The target is a coiled coil domain-containing protein from the Cyanobacteriota/Melainabacteria group.

Target sequence: MECSKSDYEGNMECKLRELGAKIDEMTSKAGELSAKAGEAKEQAACKLKELNEKREAAGKKFNEMKDASGEAWTEFRGGMDKAFDELKAAMEELRLGSERAAEKLSH

Starting minibinder: SELEEKERELASFINKLLALASKYVDEEIIEEARRALREKDYEKVRDILEEIVRRLEEKGNQELAFLISVAILNLDMLIEEIEEAEAAQ

Computed backbone of the complex, before any changes:
């Protein structure tokens, strides 16, 4: 089953742009957390930085992919898919850390 | 399935956050979010959570607002994954 290059690029570009804006917003908010939230603040900042690095890597790969064709397109798409999988894993790590923080607030 | 497990995990996280938020915002918006979540109306859950975040920030509860923002980020990804799964059918 084939996904056209144009459909893949349009969907991916939108996803990356929206994610970038959200990460920027959350990074600013994490910086505003009080010093008494200390370790949670540092963990949030660290995980958001990792998430943004994965987003940037995906964006770089996407830009390389935009001019590719033929066999080069297939190779870049494979790398792009891998970069996006790493991005999803980083997002899950952020969620898990936040769940631990929420549990502490419940007590 | 893996996607169904992600739905359950995120719903559990959101429900815990809503319980915490109920101490600071009106029960009406909390129940609206709970109803939307039970109906799996994730776009509506997302919008309601954004409003809860704004209210928590206005009240100075930046930590809880941040945790809900993480849930919103994960919810956006879940919506995309559901759309991808439906497109593959």
């Amino acid at each position: 089953m084939e996904c056209s290059k144009s459909d893949y690029e349009g969907n991916m570009e939108c996803k990356l742009r929206e994610l970038g804006a959200k990460i920027d917003e959350m990074t600013s908010k994490a910086g505003e957390l009080s010093a008494k939230a200390g370790e949670a603040k540092e963990q949030a900042a660290c995980k958001l930085k990792e998430l943004n690095e994965k987003r940037e890597a995906a964006g770089k790969k996407f830009n390389e992919m935009k001019d590719a064709s033929g066999e080069a397109w297939t190779e870049f798409r494979g790398g792009m898919d891998k970069a996006f999988d790493e991005l999803k894993a980083a997002m899950e790590e952020l969620r898990l850390g936040s769940e631990r923080a929420a549990e502490k607030l419940s007590h | 399935s893996e996607l169904e497990e992600k739905e359950r995990e995120l719903a559990s996280f959101i429900n815990k956050l809503l319980a915490l938020a109920s101490k600071y915002v009106d029960e009406e918006i909390i129940e609206e979010a709970r109803r939307a979540l039970r109906e799996k109306d994730y776009e509506k859950v997302r919008d309601i959570l954004e409003e809860i975040v704004r209210r928590l920030e206005e009240k100075g509860n930046q930590e809880l607002a941040f945790l809900i923002s993480v849930a919103i980020l994960n919810l956006d990804m879940l919506i995309e994954e559901i759309e991808e799964a439906e497109a593959a059918q």

All structures and binding outcomes here come from computation, not measurement.

What happens when the starting design takes V53I, F66S and E80V? Binder V53 grazes target K29, F66 nestles among target M26, K29, A30, L33, A44 and L48, and E80 lies near the like-charged target E18.

Prediction: The variant is predicted to bind worse. I53 only brushes target K22, and S66 keeps faint contact with target M26 and L33. V80 finds target M12, K15 and F84, but that probably cannot repay removing an aromatic ring from a largely hydrophobic pocket.

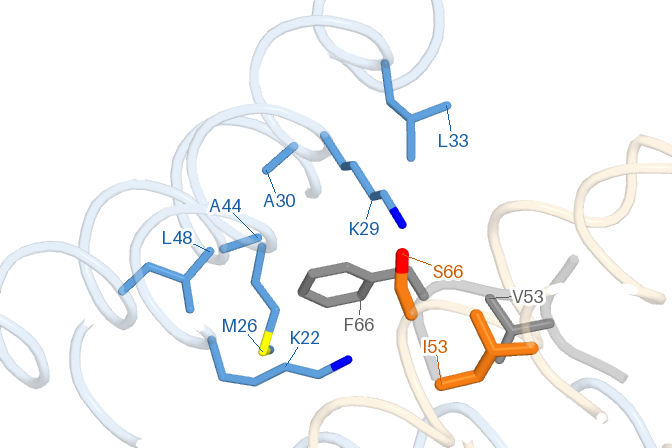
F66S and V53I near target K22, M26 and L33, with old side chains in gray, new ones in orange and target residues in blue. The close-ups each come from a single predicted structure, whose polar contacts are dashed; the description keeps to bonds found in a majority of the models.

How does the starting design respond to L20Y, E50R and E57P? Binder L20 rests on target A102, L105 and S106, while E50 and E57 form salt bridges with target K22 and K29, respectively.

Prediction: A large predicted loss. Y20 holds only target L105, and both bridges disappear. Likely contributors are R50, which puts positive charge beside target K22, and proline, which tends to disrupt helices.

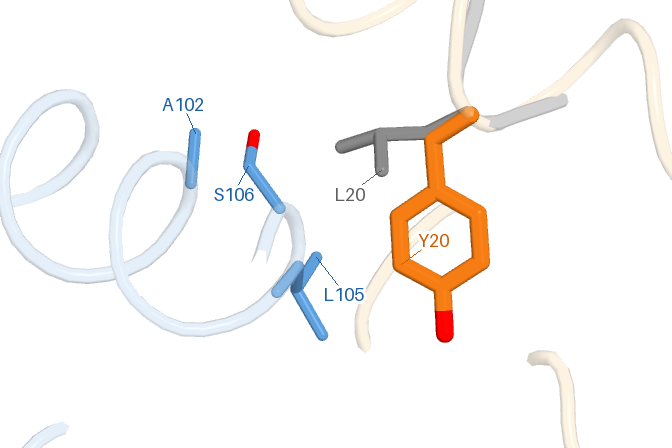
L20Y beside target A102, L105 and S106.

What about L10Q, L73Y and E80L? Binder L10 skims target R95, L73 sits against target K22, M26 and M91, and E80 neighbors target E18.

Prediction: The predicted effect is negative. Y73 reaches further, adding target L19 and L51, while Q10 remains peripheral and L80 has no stable partner. Binder E81 loses its salt bridge to target K88, and N74 loses target M91. These losses may outweigh the extra reach.

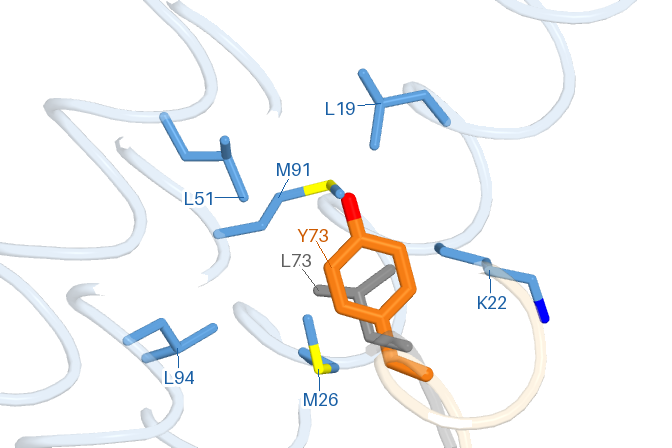
L73Y among target L19, K22, M26, L51 and M91.

What do K16R, E63D and S69A do together? Binder K16 forms a salt bridge with target E103, E63 leans on target L105, and S69 meets target M26.

Prediction: Predicted binding is about the same, so the starting design remains the current lead. R16 touches target A102 and E103 and hydrogen-bonds to S106. D63 meets target L33 and hydrogen-bonds to S34, and A69 shifts to target K29. These modest edits seem to exchange contacts of similar value.

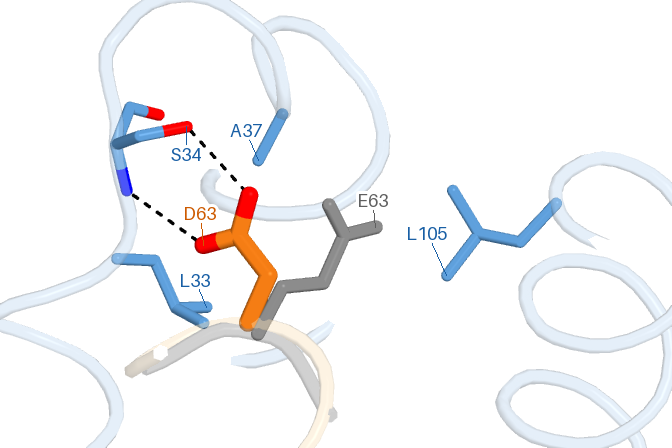
E63D with target L33, S34, A37 and L105.

Where do E9S, L67K and E81F take the design? Binder E9 pairs with target R95 near E92, L67 lies across target S98, A101 and A102, and E81 pairs with target K88.

Prediction: This version is predicted to bind far worse. S9 and F81 give up their salt bridges, and K67 lies against target A101, A102 and L105. That nonpolar patch offers little to a charged side chain, which plausibly compounds the damage.

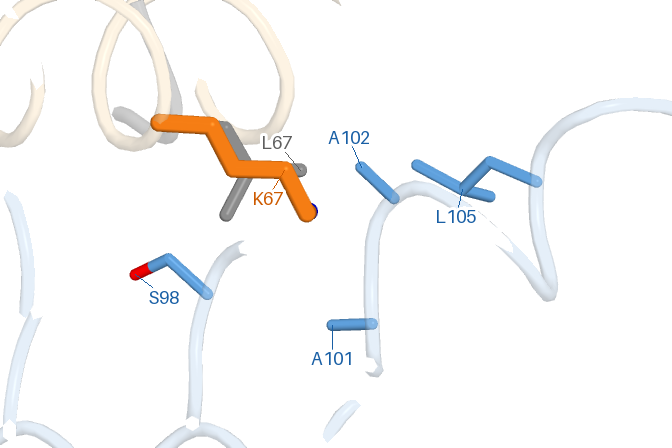
L67K against target S98, A101, A102 and L105.

What comes of V53P with E80T? Binder V53, in helix 3, has only glancing contact with target K29, and E80 is close to target E18.

Prediction: The predicted effect is strongly negative. P53 makes no lasting contact, T80 grazes target K15, and binder E9 loses its bridge to target R95. Proline lacks the backbone hydrogen that helps hold a helix together, so it may do harm even at the interface's edge.

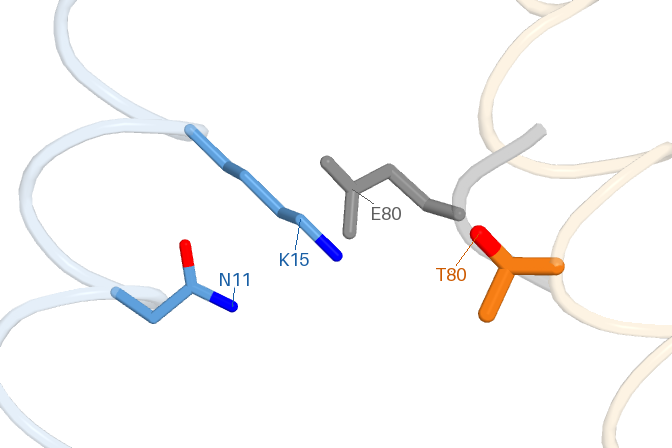
E80T near target N11 and K15.

How do K16D, I72D and M77Q fare? Binder K16 bridges to target E103, I72 brushes target K22, and M77 fits against target F84, K88 and M91.

Prediction: No clear change is predicted. D16 lets go of the target, Q77 retains only target M91, and binder E81 loses its bridge to target K88. However, D72 forms a salt bridge with target K22, which may offset those losses.

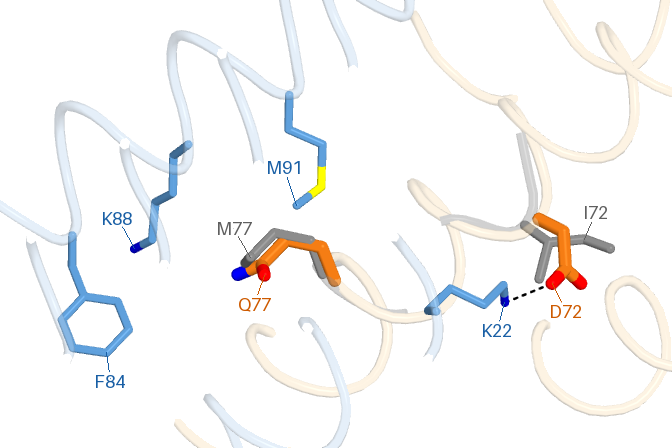
M77Q and I72D with target K22, F84, K88 and M91.

What if L20F is paired with E80S? In the current lead, still the starting design, L20 covers target A102, L105 and S106, and E80 sits by target E18.

Prediction: The pair brings a predicted loss. S80 hydrogen-bonds to target K15, but F20 no longer meets target A102, and binder E63 slips off target L105. Tyrosine at position 20 also lost target A102, suggesting that rings fit awkwardly here, though neither was tried alone.

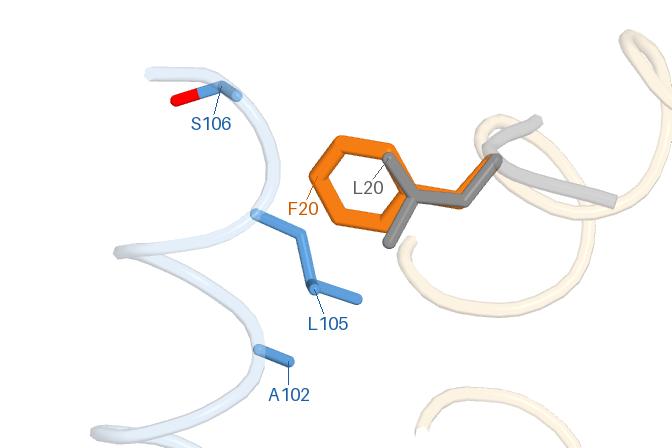
L20F beside target A102, L105 and S106.

What follows from F13K and N74R? Binder F13 lies along target R95, S98 and E99, and N74 touches target M91 and R95.

Prediction: The predicted loss is large. The binder cannot be placed reliably on the target, so there are no new contacts to interpret. Both edits add positive charge at sites that adjoined target R95, making repulsion a possible cause, along with losing the ring.

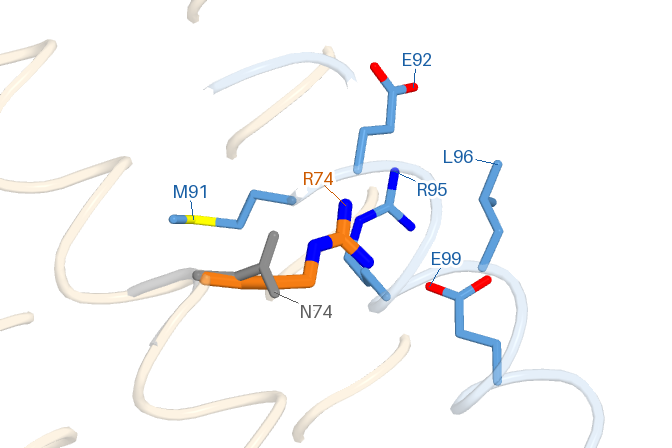
N74R laid onto the earlier design's pose, near target M91, E92 and R95.

How about L20K with Q62E? Binder L20 contacts target A102, L105 and S106, where the target's last helix ends, and Q62 just reaches target L33.

Prediction: A predicted gain makes this the current lead, and both edits carry forward. K20 lies against target A102 and L105 and hydrogen-bonds to their backbones, while binder K23 picks up target H107. E62 only skims target E32, L33 and S34. Lysine probably suits the exposed carbonyls at a helix end, although its effect is not separated from that of Q62E.

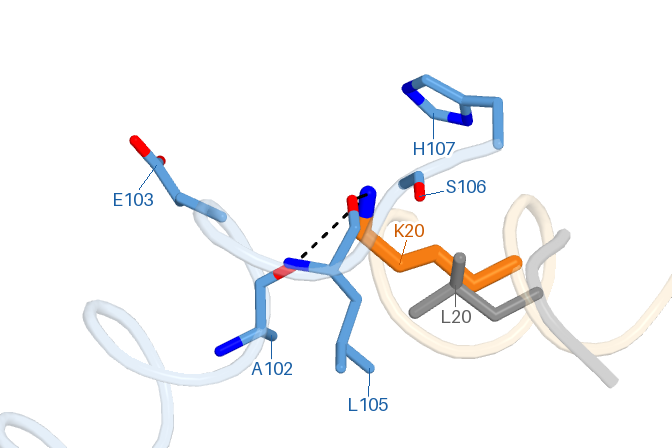
L20K with target A102, L105, S106 and H107.

What do F13Y and L17F do to the current lead? Binder F13 rests on target R95, S98 and E99, while L17 lightly touches target A102.

Prediction: The design is predicted to bind far worse. Y13 hydrogen-bonds to target S98 and F17 settles on target A102, but the salt bridges from binder E9 and K16 vanish, and K20 loses its packing against target L105. The added bulk may displace binder helix 1.

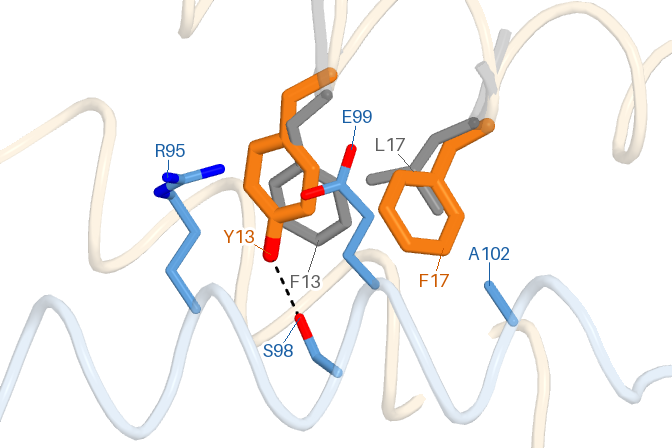
F13Y and L17F facing target R95, S98, E99 and A102.

And F13R with E80Q? The binder's F13 ring spans target R95, S98 and E99, and in the current lead E80 grazes target K15.

Prediction: A strongly negative predicted effect, with no dependable model of the complex. As with lysine, a positive side chain may be unwelcome beside target R95. Every trial replacing F13 has fared badly, though always with another edit present.

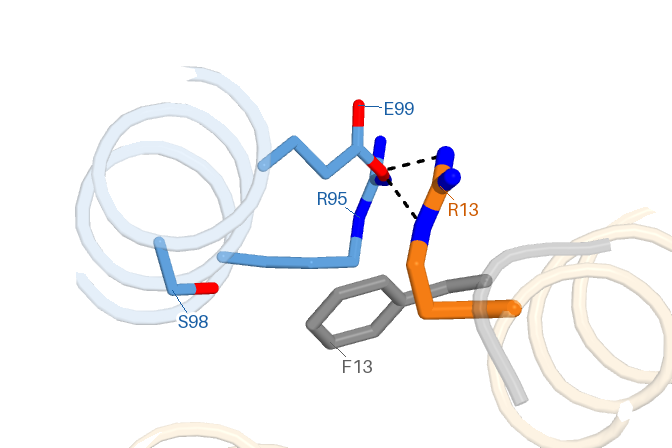
F13R with target R95, S98 and E99.

What is the effect of L73M and M77I? Binder L73 contacts target K22, M26 and M91, and M77 contacts target F84, K88 and M91.

Prediction: Predicted binding holds roughly level, and neither edit is kept. M73 has the same partners as leucine, while I77 drops target F84. Elsewhere, binder F66 loses target L48, but E63 and S69 gain target A37 and M26, respectively. Both edited sites appear to tolerate hydrophobic side chains of similar size.

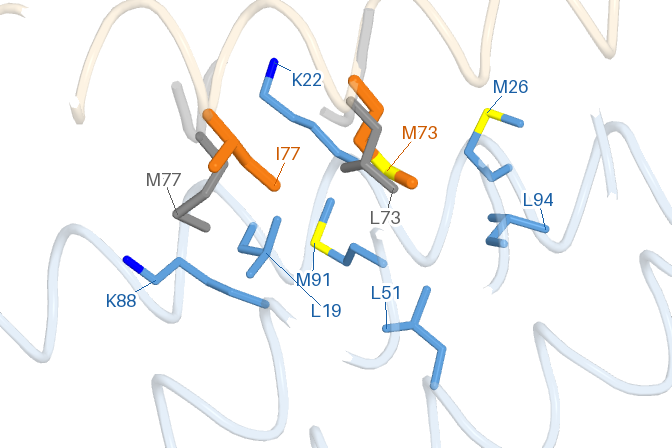
L73M and M77I among target K22, M26, K88 and M91.

How does the current lead take I52V, F66Y and L67I? Binder I52 has no regular target partner. F66 occupies the pocket of target M26, K29, A30, L33, A44 and L48, and L67 covers target S98, A101, A102 and L105.

Prediction: The result is a predicted loss. V52 stays off the interface, Y66 loses target K29 and L33, and I67 loses target L105. Binder K16 also loses its bridge to target E103. These surfaces may be sensitive even to an added hydroxyl or a moved branch.

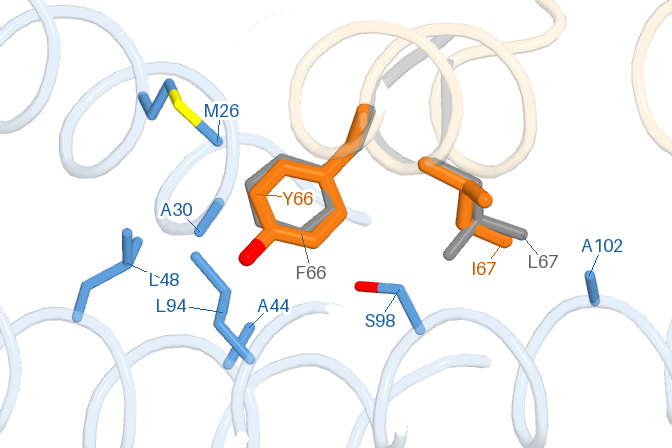
F66Y and L67I with target M26, A30, A44, L48, S98 and A102.

What happens with E5R, L64I and L73M? Binder E5 makes no consistent target contact, L64 brushes target L105, and L73 sits on target K22, M26 and M91.

Prediction: This variant is predicted to bind better and becomes the current lead. R5 forms a salt bridge with target E92, despite nearing the positive R95. I64 presses against target L105, and binder Y24 hydrogen-bonds to the backbone of target H107. M73 keeps leucine's partners, so the gain plausibly comes from the other edits, though none is isolated.

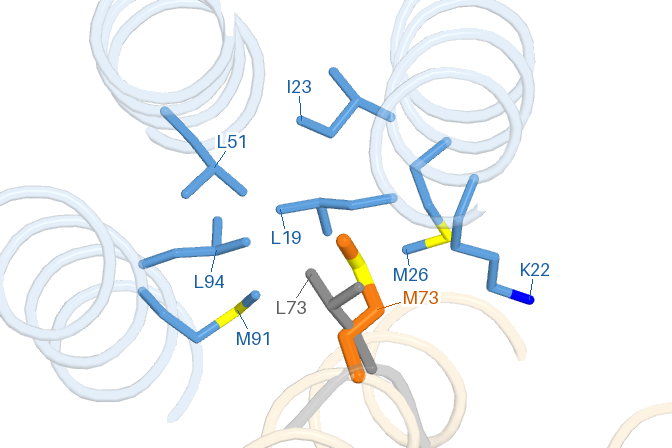
L73M among target K22, I23, M26 and M91.

What about adding I64F and N74I? Binder I64 rests against target L105, and N74 against target M91 and R95.

Prediction: The predicted loss is large, and the edits are dropped. Both new side chains keep the same partners, so local contacts do not explain the result. Farther away, binder R5 loses its bridge to target E92, which may contribute.

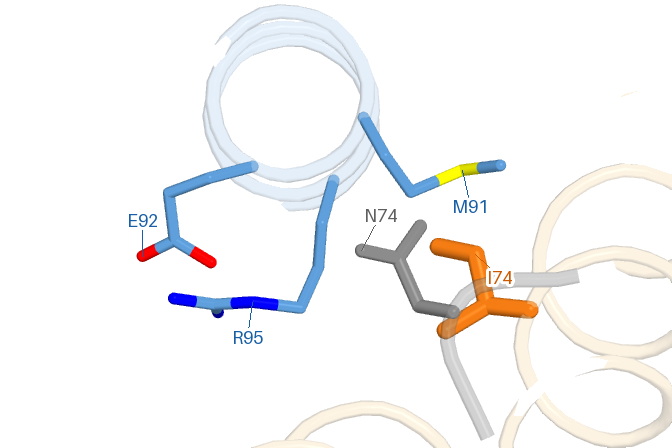
N74I beside target M91, E92 and R95.

The best design overall carries E5R, L20K, Q62E, L64I and L73M. It is predicted to bind better than the start, with a confidently modelled interface.

Final sequence: SELERKERELASFINKLLAKASKYVDEEIIEEARRALREKDYEKVRDILEEIVRRLEEKGNEEIAFLISVAIMNLDMLIEEIEEAEAAQ

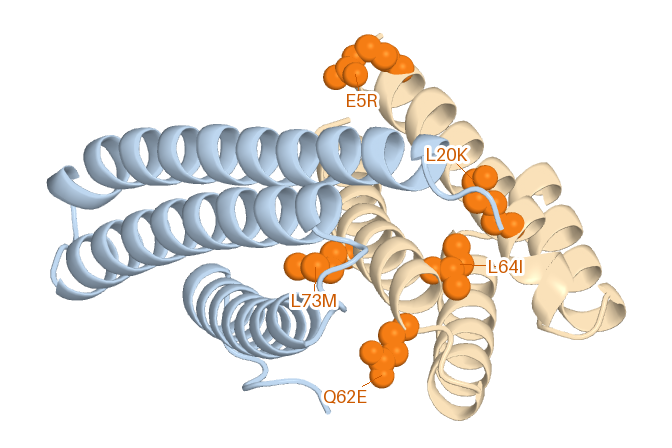
The final complex, with the target in pale blue, the binder in pale orange and side chains that differ from the start as orange spheres.

For this target, the predictions favor a closely fitted hydrophobic face on binder helix 4: phenylalanine at 66 in the pocket around target M26, A30 and L33, leucine at 67 against target A101 and A102, and leucine or methionine at 73 against target M91. Binder I64, V70 and the polar N74 complete that face. On helix 1, they favor phenylalanine at 13 along target R95, and lysine at 20 to meet the target's backbone near L105.

Around this core, the favored design matches charges: binder R5 with target E92, E9 with target R95, E57 with target K29, and E80 and E84 with target K15. Because edits came in groups, lessons about single positions remain inferences. With that limit, the predictions argue against proline in helix 3, rings at 20, extra bulk at 13 and 17, positive charge at 13, 67 or 74, and even conservative replacements for F66 and L67.